# Side-chain substitutions in a minibinder for a bacterial cupin

The target is a bacterial Cupin 2 conserved barrel domain-containing protein.

Target sequence: MQHSKPAPVFTDNRGSITDILAKVPLDAVTIIRSNKGVVRGNHYHKNTVQWIYLQSGRLKSLTQTGDAPVVAGILEPGDLLLTEALEKHAIIALEDSEFFVFTHGPRGGDGYEDDTYPLEIPLEAVEIKLQA

Starting minibinder: GSPALDLLRRAFELMYPRLNEKQRKVLEKAYKKAEKKVKEAEAKGEEDKPVMVFVYYKDSDEAFAFLFEVYRDENGRPVVVLRLPYIDPHV

All structures and binding changes here were computed from predicted interfaces, and none was measured.

## Valine 79 to methionine, arginine 83 to glycine

If I had to sum up this mutant's predicted binding in a word, it'd be worse. It gave no reliable complex, so the starting design stayed. In the binder's third strand, Val79 had rested against target Lys129 and Gln131, and Arg83 had formed a salt bridge with target Glu127. Glycine cannot make that bridge, and both replacements favor strands less than valine does.

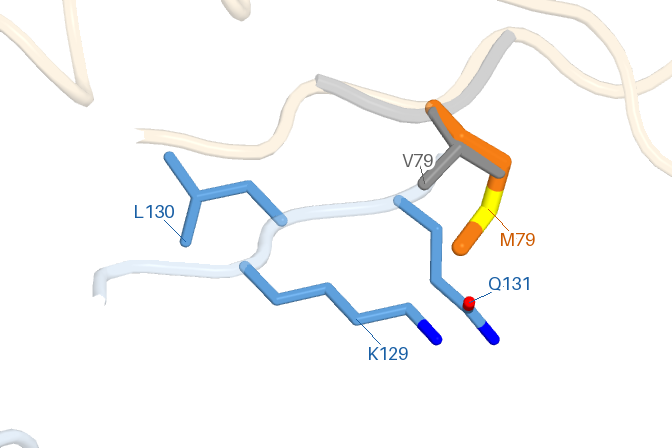
Valine 79 to methionine, overlaid on the earlier pose by target Lys129 and Gln131, with old side chains gray, new ones orange and target residues blue. The close-ups each come from a single predicted structure, whose polar contacts are dashed; the discussion ignores those that don't recur across predictions.

## Methionine 52 to asparagine, leucine 84 to phenylalanine, isoleucine 87 to tyrosine, proline 89 to serine

Predicted binding after these substitutions: improved, so all four were kept. Binder Ile87 had made no steady contact, whereas Tyr87 lay against target Asn42, Pro118 and Leu119 and hydrogen-bonded to the Leu119 backbone. Binder Phe84 added packing on target Val126, Ser89 grazed the target, and position 52 stayed clear.

Elsewhere, binder Phe54 reached target Glu120, Tyr56 reached Pro118, and Lys58 paired with Glu113. The broader interface probably helped, though no substitution can be credited alone.

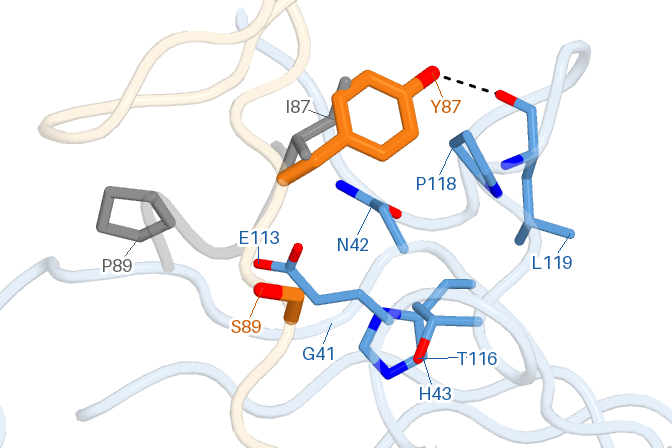
Isoleucine 87 to tyrosine and proline 89 to serine near target Asn42, Glu113 and Leu119, with the old binder overlaid on the new pose.

## Asparagine 52 to lysine, valine 81 to threonine, phenylalanine 84 to leucine, serine 89 to proline

With these in place, predicted binding fell sharply, and no dependable pose emerged. Two substitutions reversed earlier ones. Another put a hydroxyl where binder Val81 had packed against target Glu127 and Lys129, perhaps spoiling a nonpolar contact with their carbon chains.

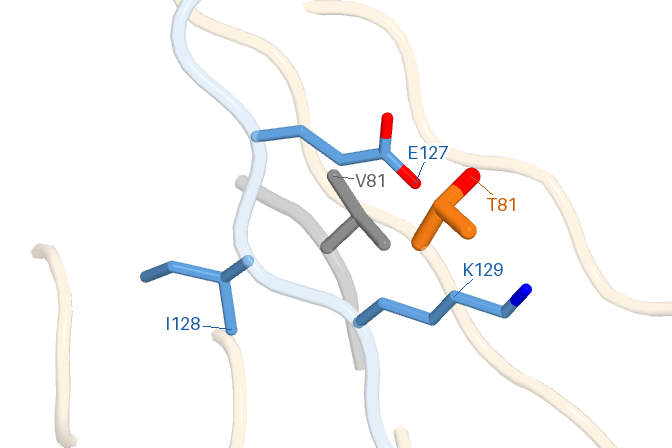
Valine 81 to threonine beside target Glu127 and Lys129.

## Leucine 7 to methionine, arginine 77 to lysine, phenylalanine 84 to methionine, tyrosine 87 to leucine

In a word, the prediction was worse. Binder Met7 kept leucine's contacts and Lys77 settled against target Ala132, but Met84 lost the packing on target Val126. Binder Leu87 only brushed target Asn42, giving up Pro118 and Leu119. It lacks tyrosine's reach and hydroxyl, a plausible contributor.

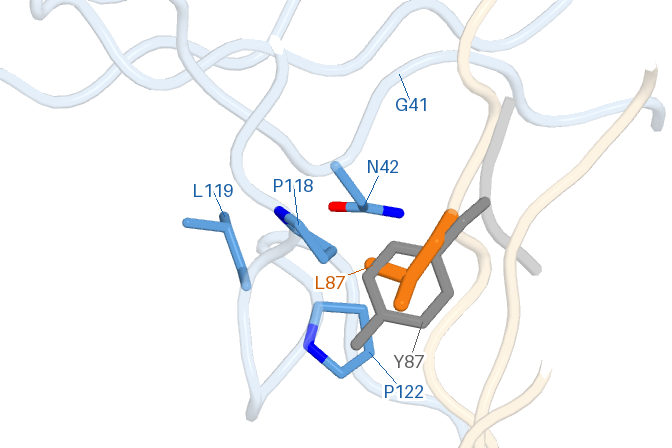
Tyrosine 87 to leucine near target Asn42, Pro118 and Leu119.

## Leucine 7 to tyrosine, proline 78 to phenylalanine

Modelled binding after this pair: reduced, with no trustworthy pose. Binder Leu7, in the first helix, had covered target Leu130 through Ala132, while Pro78 had met Ala132 through both backbone and ring. Two aromatics may have crowded this end of the interface.

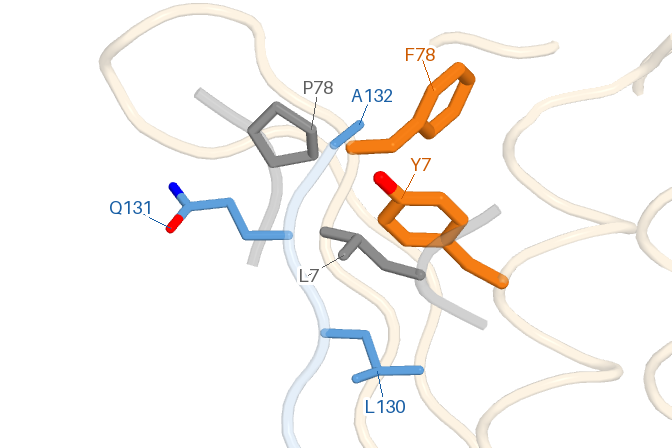
Leucine 7 to tyrosine and proline 78 to phenylalanine by target Leu130 through Ala132.

## Valine 91 to glutamine

With glutamine in place, expected binding fell. Val91, the binder's last residue, had packed against target Arg40 and Phe99, its backbone hydrogen-bonding to target His43, His45, His89 and Tyr112. Gln91 lost that seat and made only glancing contacts, suggesting that the pocket prefers a nonpolar side chain.

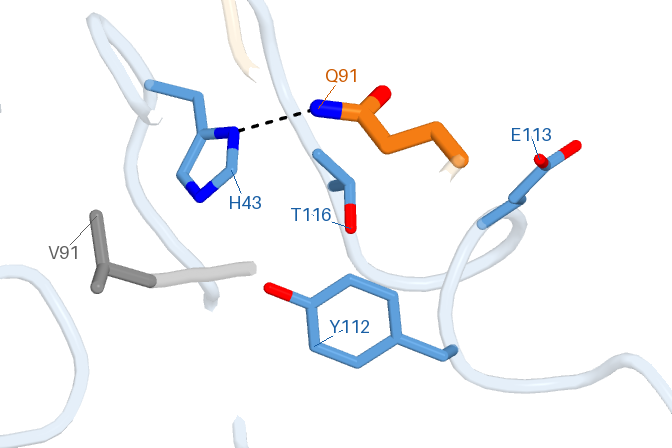
Valine 91 to glutamine near target His43 and Tyr112, with the old binder overlaid on the new pose.

## Tyrosine 56 to isoleucine, tyrosine 87 to phenylalanine

My one-word summary of this prediction would be worse. No convincing complex formed. Both binder tyrosines had touched target Pro118, and aromatic rings pack well against proline. The mutant removed the ring at 56 and the hydroxyl at 87, the likely partner of the target's Leu119 backbone. Either loss could have mattered.

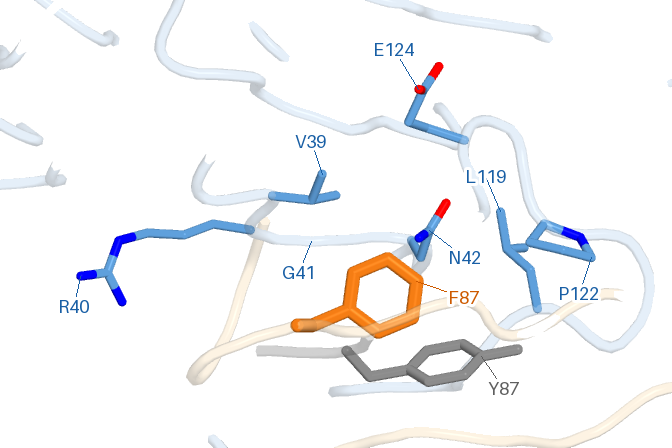
Tyrosine 87 to phenylalanine, overlaid on the earlier pose near target Asn42 and Leu119.

## Glutamate 21 to lysine, tyrosine 86 to phenylalanine

Predicted binding after these substitutions: improved, making this the best design so far. The contacts did not explain why. Binder position 21, in the second helix, had no steady target contact either way, and Phe86 kept the same backbone hydrogen bond to target Asn42.

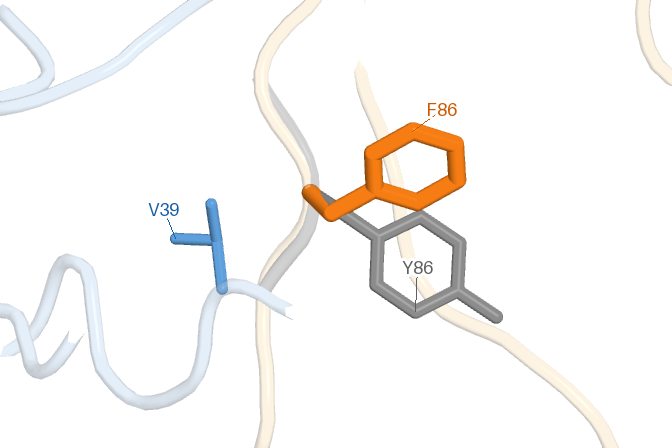
Tyrosine 86 to phenylalanine near target Val39.

## Arginine 77 to isoleucine, leucine 82 to valine, phenylalanine 86 to tyrosine, valine 91 to isoleucine

With this set in place, computed binding dropped. Binder Ile91 kept its hydrogen bonds and additionally reached target Ile32, Ile52 and Val101, while binder Val82 added packing on target Ile128. However, binder Pro78, next to the new Ile77, lost its hold on target Ala132. That loss or the reversal at 86 may have outweighed the extra packing.

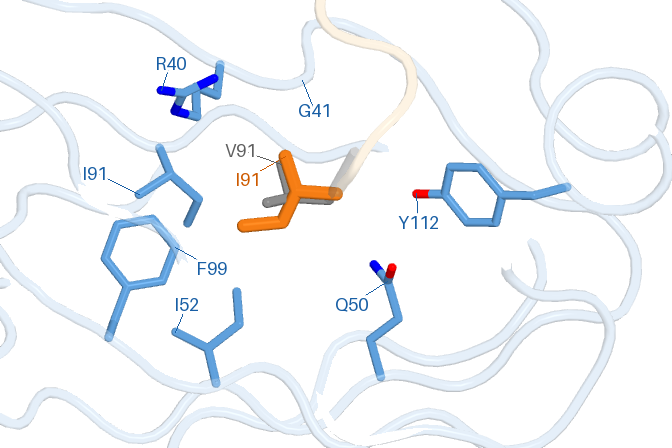
Valine 91 to isoleucine among target Arg40, Ile52 and Phe99.

## Proline 85 to glycine

If I had to sum up the prediction in a word, it'd be better, and glycine was carried forward. Binder Pro85 had packed against target Pro122 and Ala125, whereas Gly85 only skimmed Glu124 and Ala125. Binder Phe84 also lost its packing on target Val126. In exchange, binder Phe54 reached target Leu119, Leu67 reached Ile121, and Ser89 settled on Thr116. A more flexible backbone may have let these parts fit better.

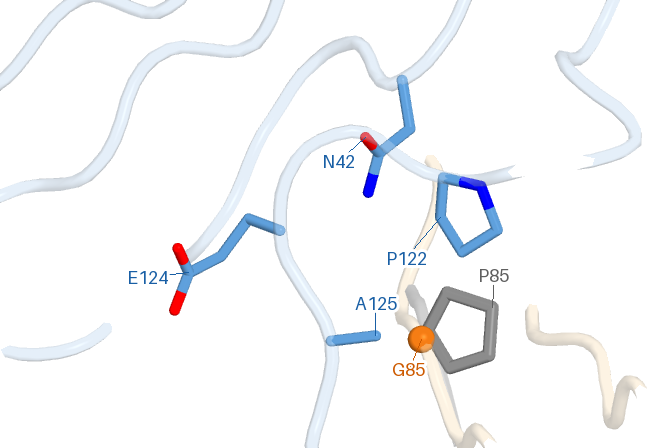
Proline 85 to glycine beside target Pro122 and Ala125.

## Proline 78 to alanine, valine 91 to alanine

Predicted binding after this pair: greatly reduced, with no credible pose. Alanine trimmed the binder at both ends of its contact stretch, against target Ala132 and in the Arg40 and Phe99 pocket. A methyl group was probably too little at one or both.

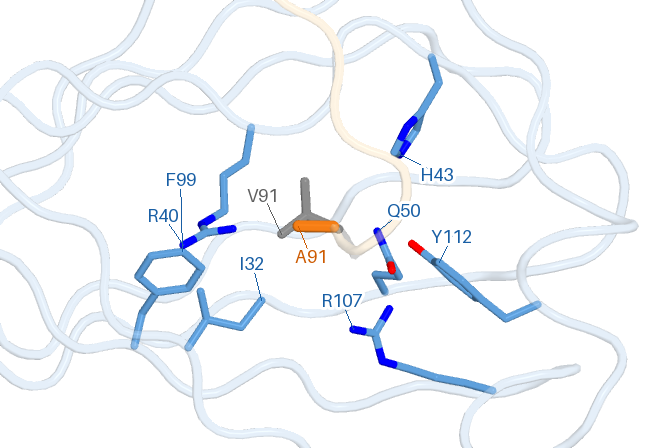
Valine 91 to alanine near target Arg40 and Phe99.

## Tyrosine 56 to leucine, serine 89 to proline

With these in place, modelled binding fell steeply. Binder Leu56 still touched target Pro118. Binder Pro89 traded serine's hydrogen bond to target Glu113 for packing on Tyr112 and Glu113 and a backbone bond to Arg107. Binder His90 and Val91 lost backbone bonds to target Arg107 and Tyr112, respectively, so proline may have pulled the tail out of position.

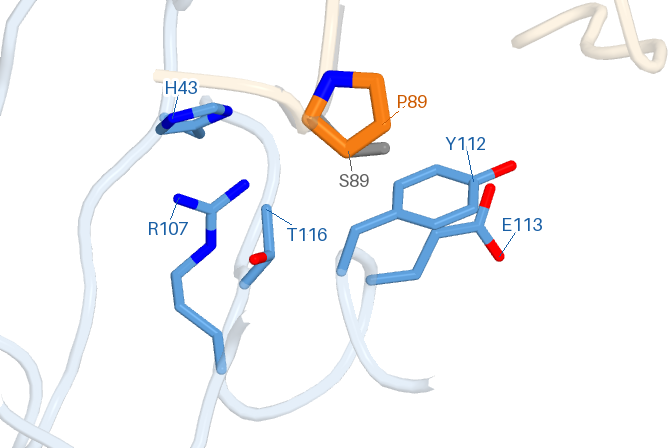
Serine 89 to proline near target Arg107, Tyr112 and Glu113.

## Leucine 14 to glutamate, phenylalanine 54 to glutamate, phenylalanine 84 to leucine, serine 89 to proline

In one word, this prediction was worse. Binder Glu14 kept target Ile128 but lost Leu130, and binder Glu54 lost target Leu119 and hardly met Glu120. Carboxylates are poor partners for leucines and can repel a neighboring glutamate. Binder Leu84 kept its backbone bond, while Pro89 again replaced the hydrogen bond to target Glu113.

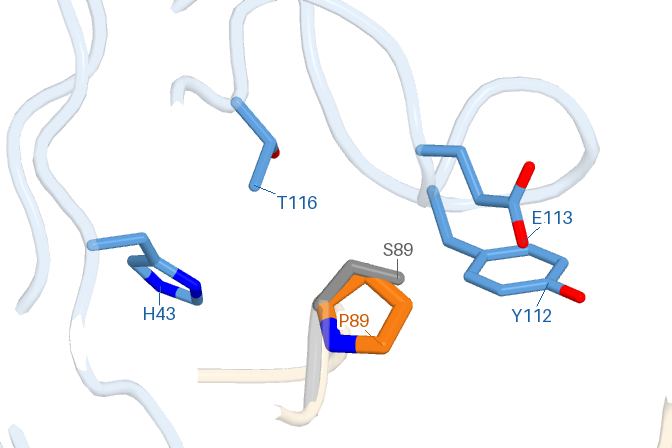
Serine 89 to proline by target Glu113 and Thr116.

## Leucine 67 to asparagine, glutamate 69 to glutamine

Expected binding after these second-strand substitutions: improved, and both were retained. Binder Asn67 exchanged leucine's packing on target Ile121 for a hydrogen bond to the Glu120 backbone. Binder Gln69 grazed target Ile121, and binder Arg83 gained packing on Ile121 and Pro122. Removing a negative charge near this acidic loop may also have helped.

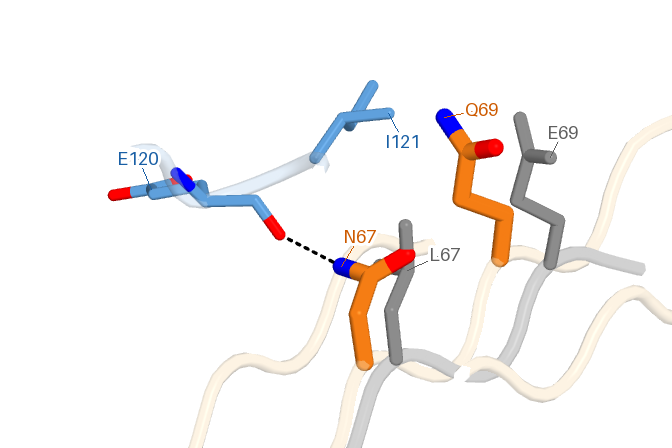
Leucine 67 to asparagine and glutamate 69 to glutamine by target Glu120 and Ile121.

## Alanine 11 to glutamate

With glutamate in place, predicted binding plunged, leaving no reliable pose. Binder Ala11 had only lightly touched target Ile128 and Leu130. A larger, charged side chain probably could not be accommodated against that hydrophobic face.

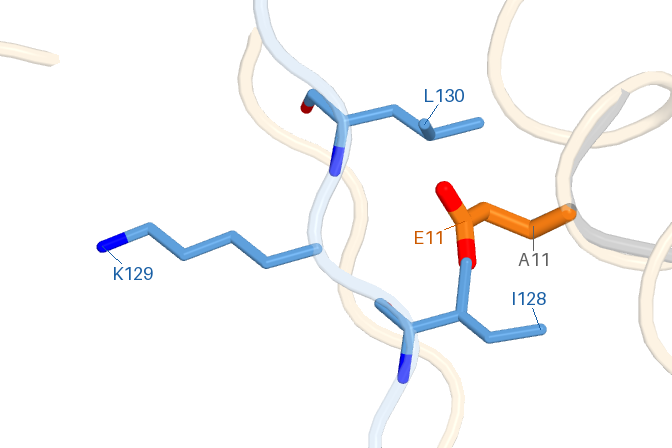
Alanine 11 to glutamate, overlaid on the earlier pose by target Ile128 and Leu130.

## Leucine 82 to isoleucine

Summed up in a word, the prediction was neutral, so leucine stayed. Both binder residues paired with target Ile128 through the backbone, which a similar side chain would be expected to preserve.

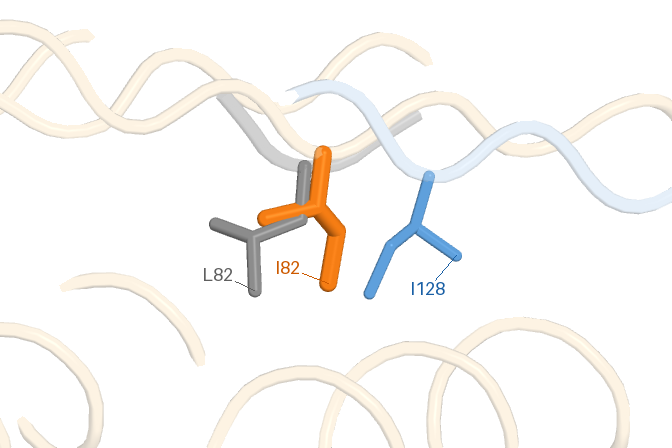
Leucine 82 to isoleucine beside target Ile128.

## Lysine 58 to isoleucine, tyrosine 71 to phenylalanine

Computed binding after this pair: reduced. Target Glu113 lost both its salt bridge to binder Lys58 and its hydrogen bond to binder Ser89, the likeliest explanation. Binder position 71 also lost its faint contact with target Lys129.

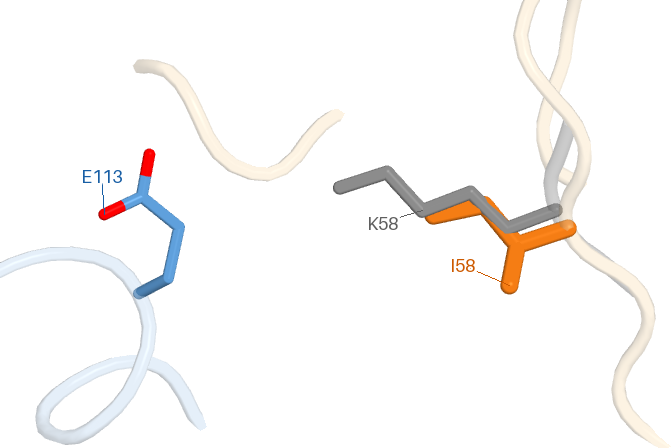
Lysine 58 to isoleucine near target Glu113.

## What this target wants from a binder

The overall best design came from the mutant that added Asn67 and Gln69, and it was predicted to bind far better than the start.

Final sequence: GSPALDLLRRAFELMYPRLNKKQRKVLEKAYKKAEKKVKEAEAKGEEDKPVNVFVYYKDSDEAFAFNFQVYRDENGRPVVVLRFGFYDSHV

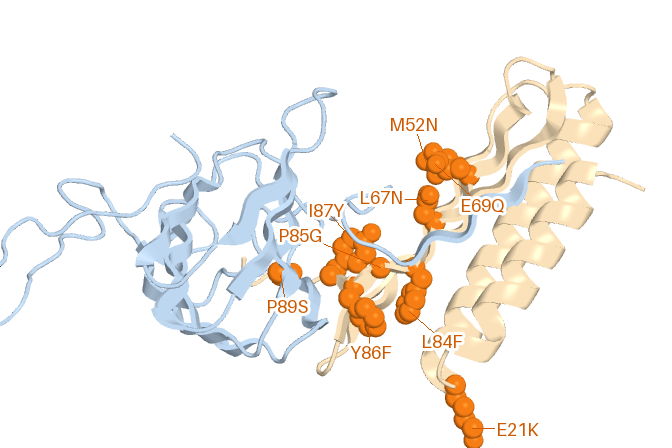
The final complex, with the target pale blue, the binder pale orange and side chains changed from the start as orange spheres.

The predictions favor a binder strand that pairs its backbone, at positions 78, 80, 82 and 84, with the target's Val126 to Ala132 strand. Binder Val79 and Val81 add packing, and Arg83 pairs with target Glu127. The first helix should cover the target strand's hydrophobic face with Leu7, Leu14 and Met15, keeping position 11 small and uncharged.

Around the target's Glu113 to Pro122 loop, they favor binder aromatics at 54 and 56, tyrosine at 87, glycine at 85, and hydrogen-bonding asparagines at 52 and 67. Binder Lys58 and Ser89 suit target Glu113. In the tail, binder Asp88 pairs with target Arg40, and a valine-sized nonpolar residue at 91 sits against target Phe99 while its backbone meets the target's histidines.

The predictions argue against glutamate at binder position 11 and glutamine at 91. On weaker evidence, from combined substitutions, they also disfavor glutamate at 14 or 54, replacing Pro78 or Tyr87, and restoring proline at 89.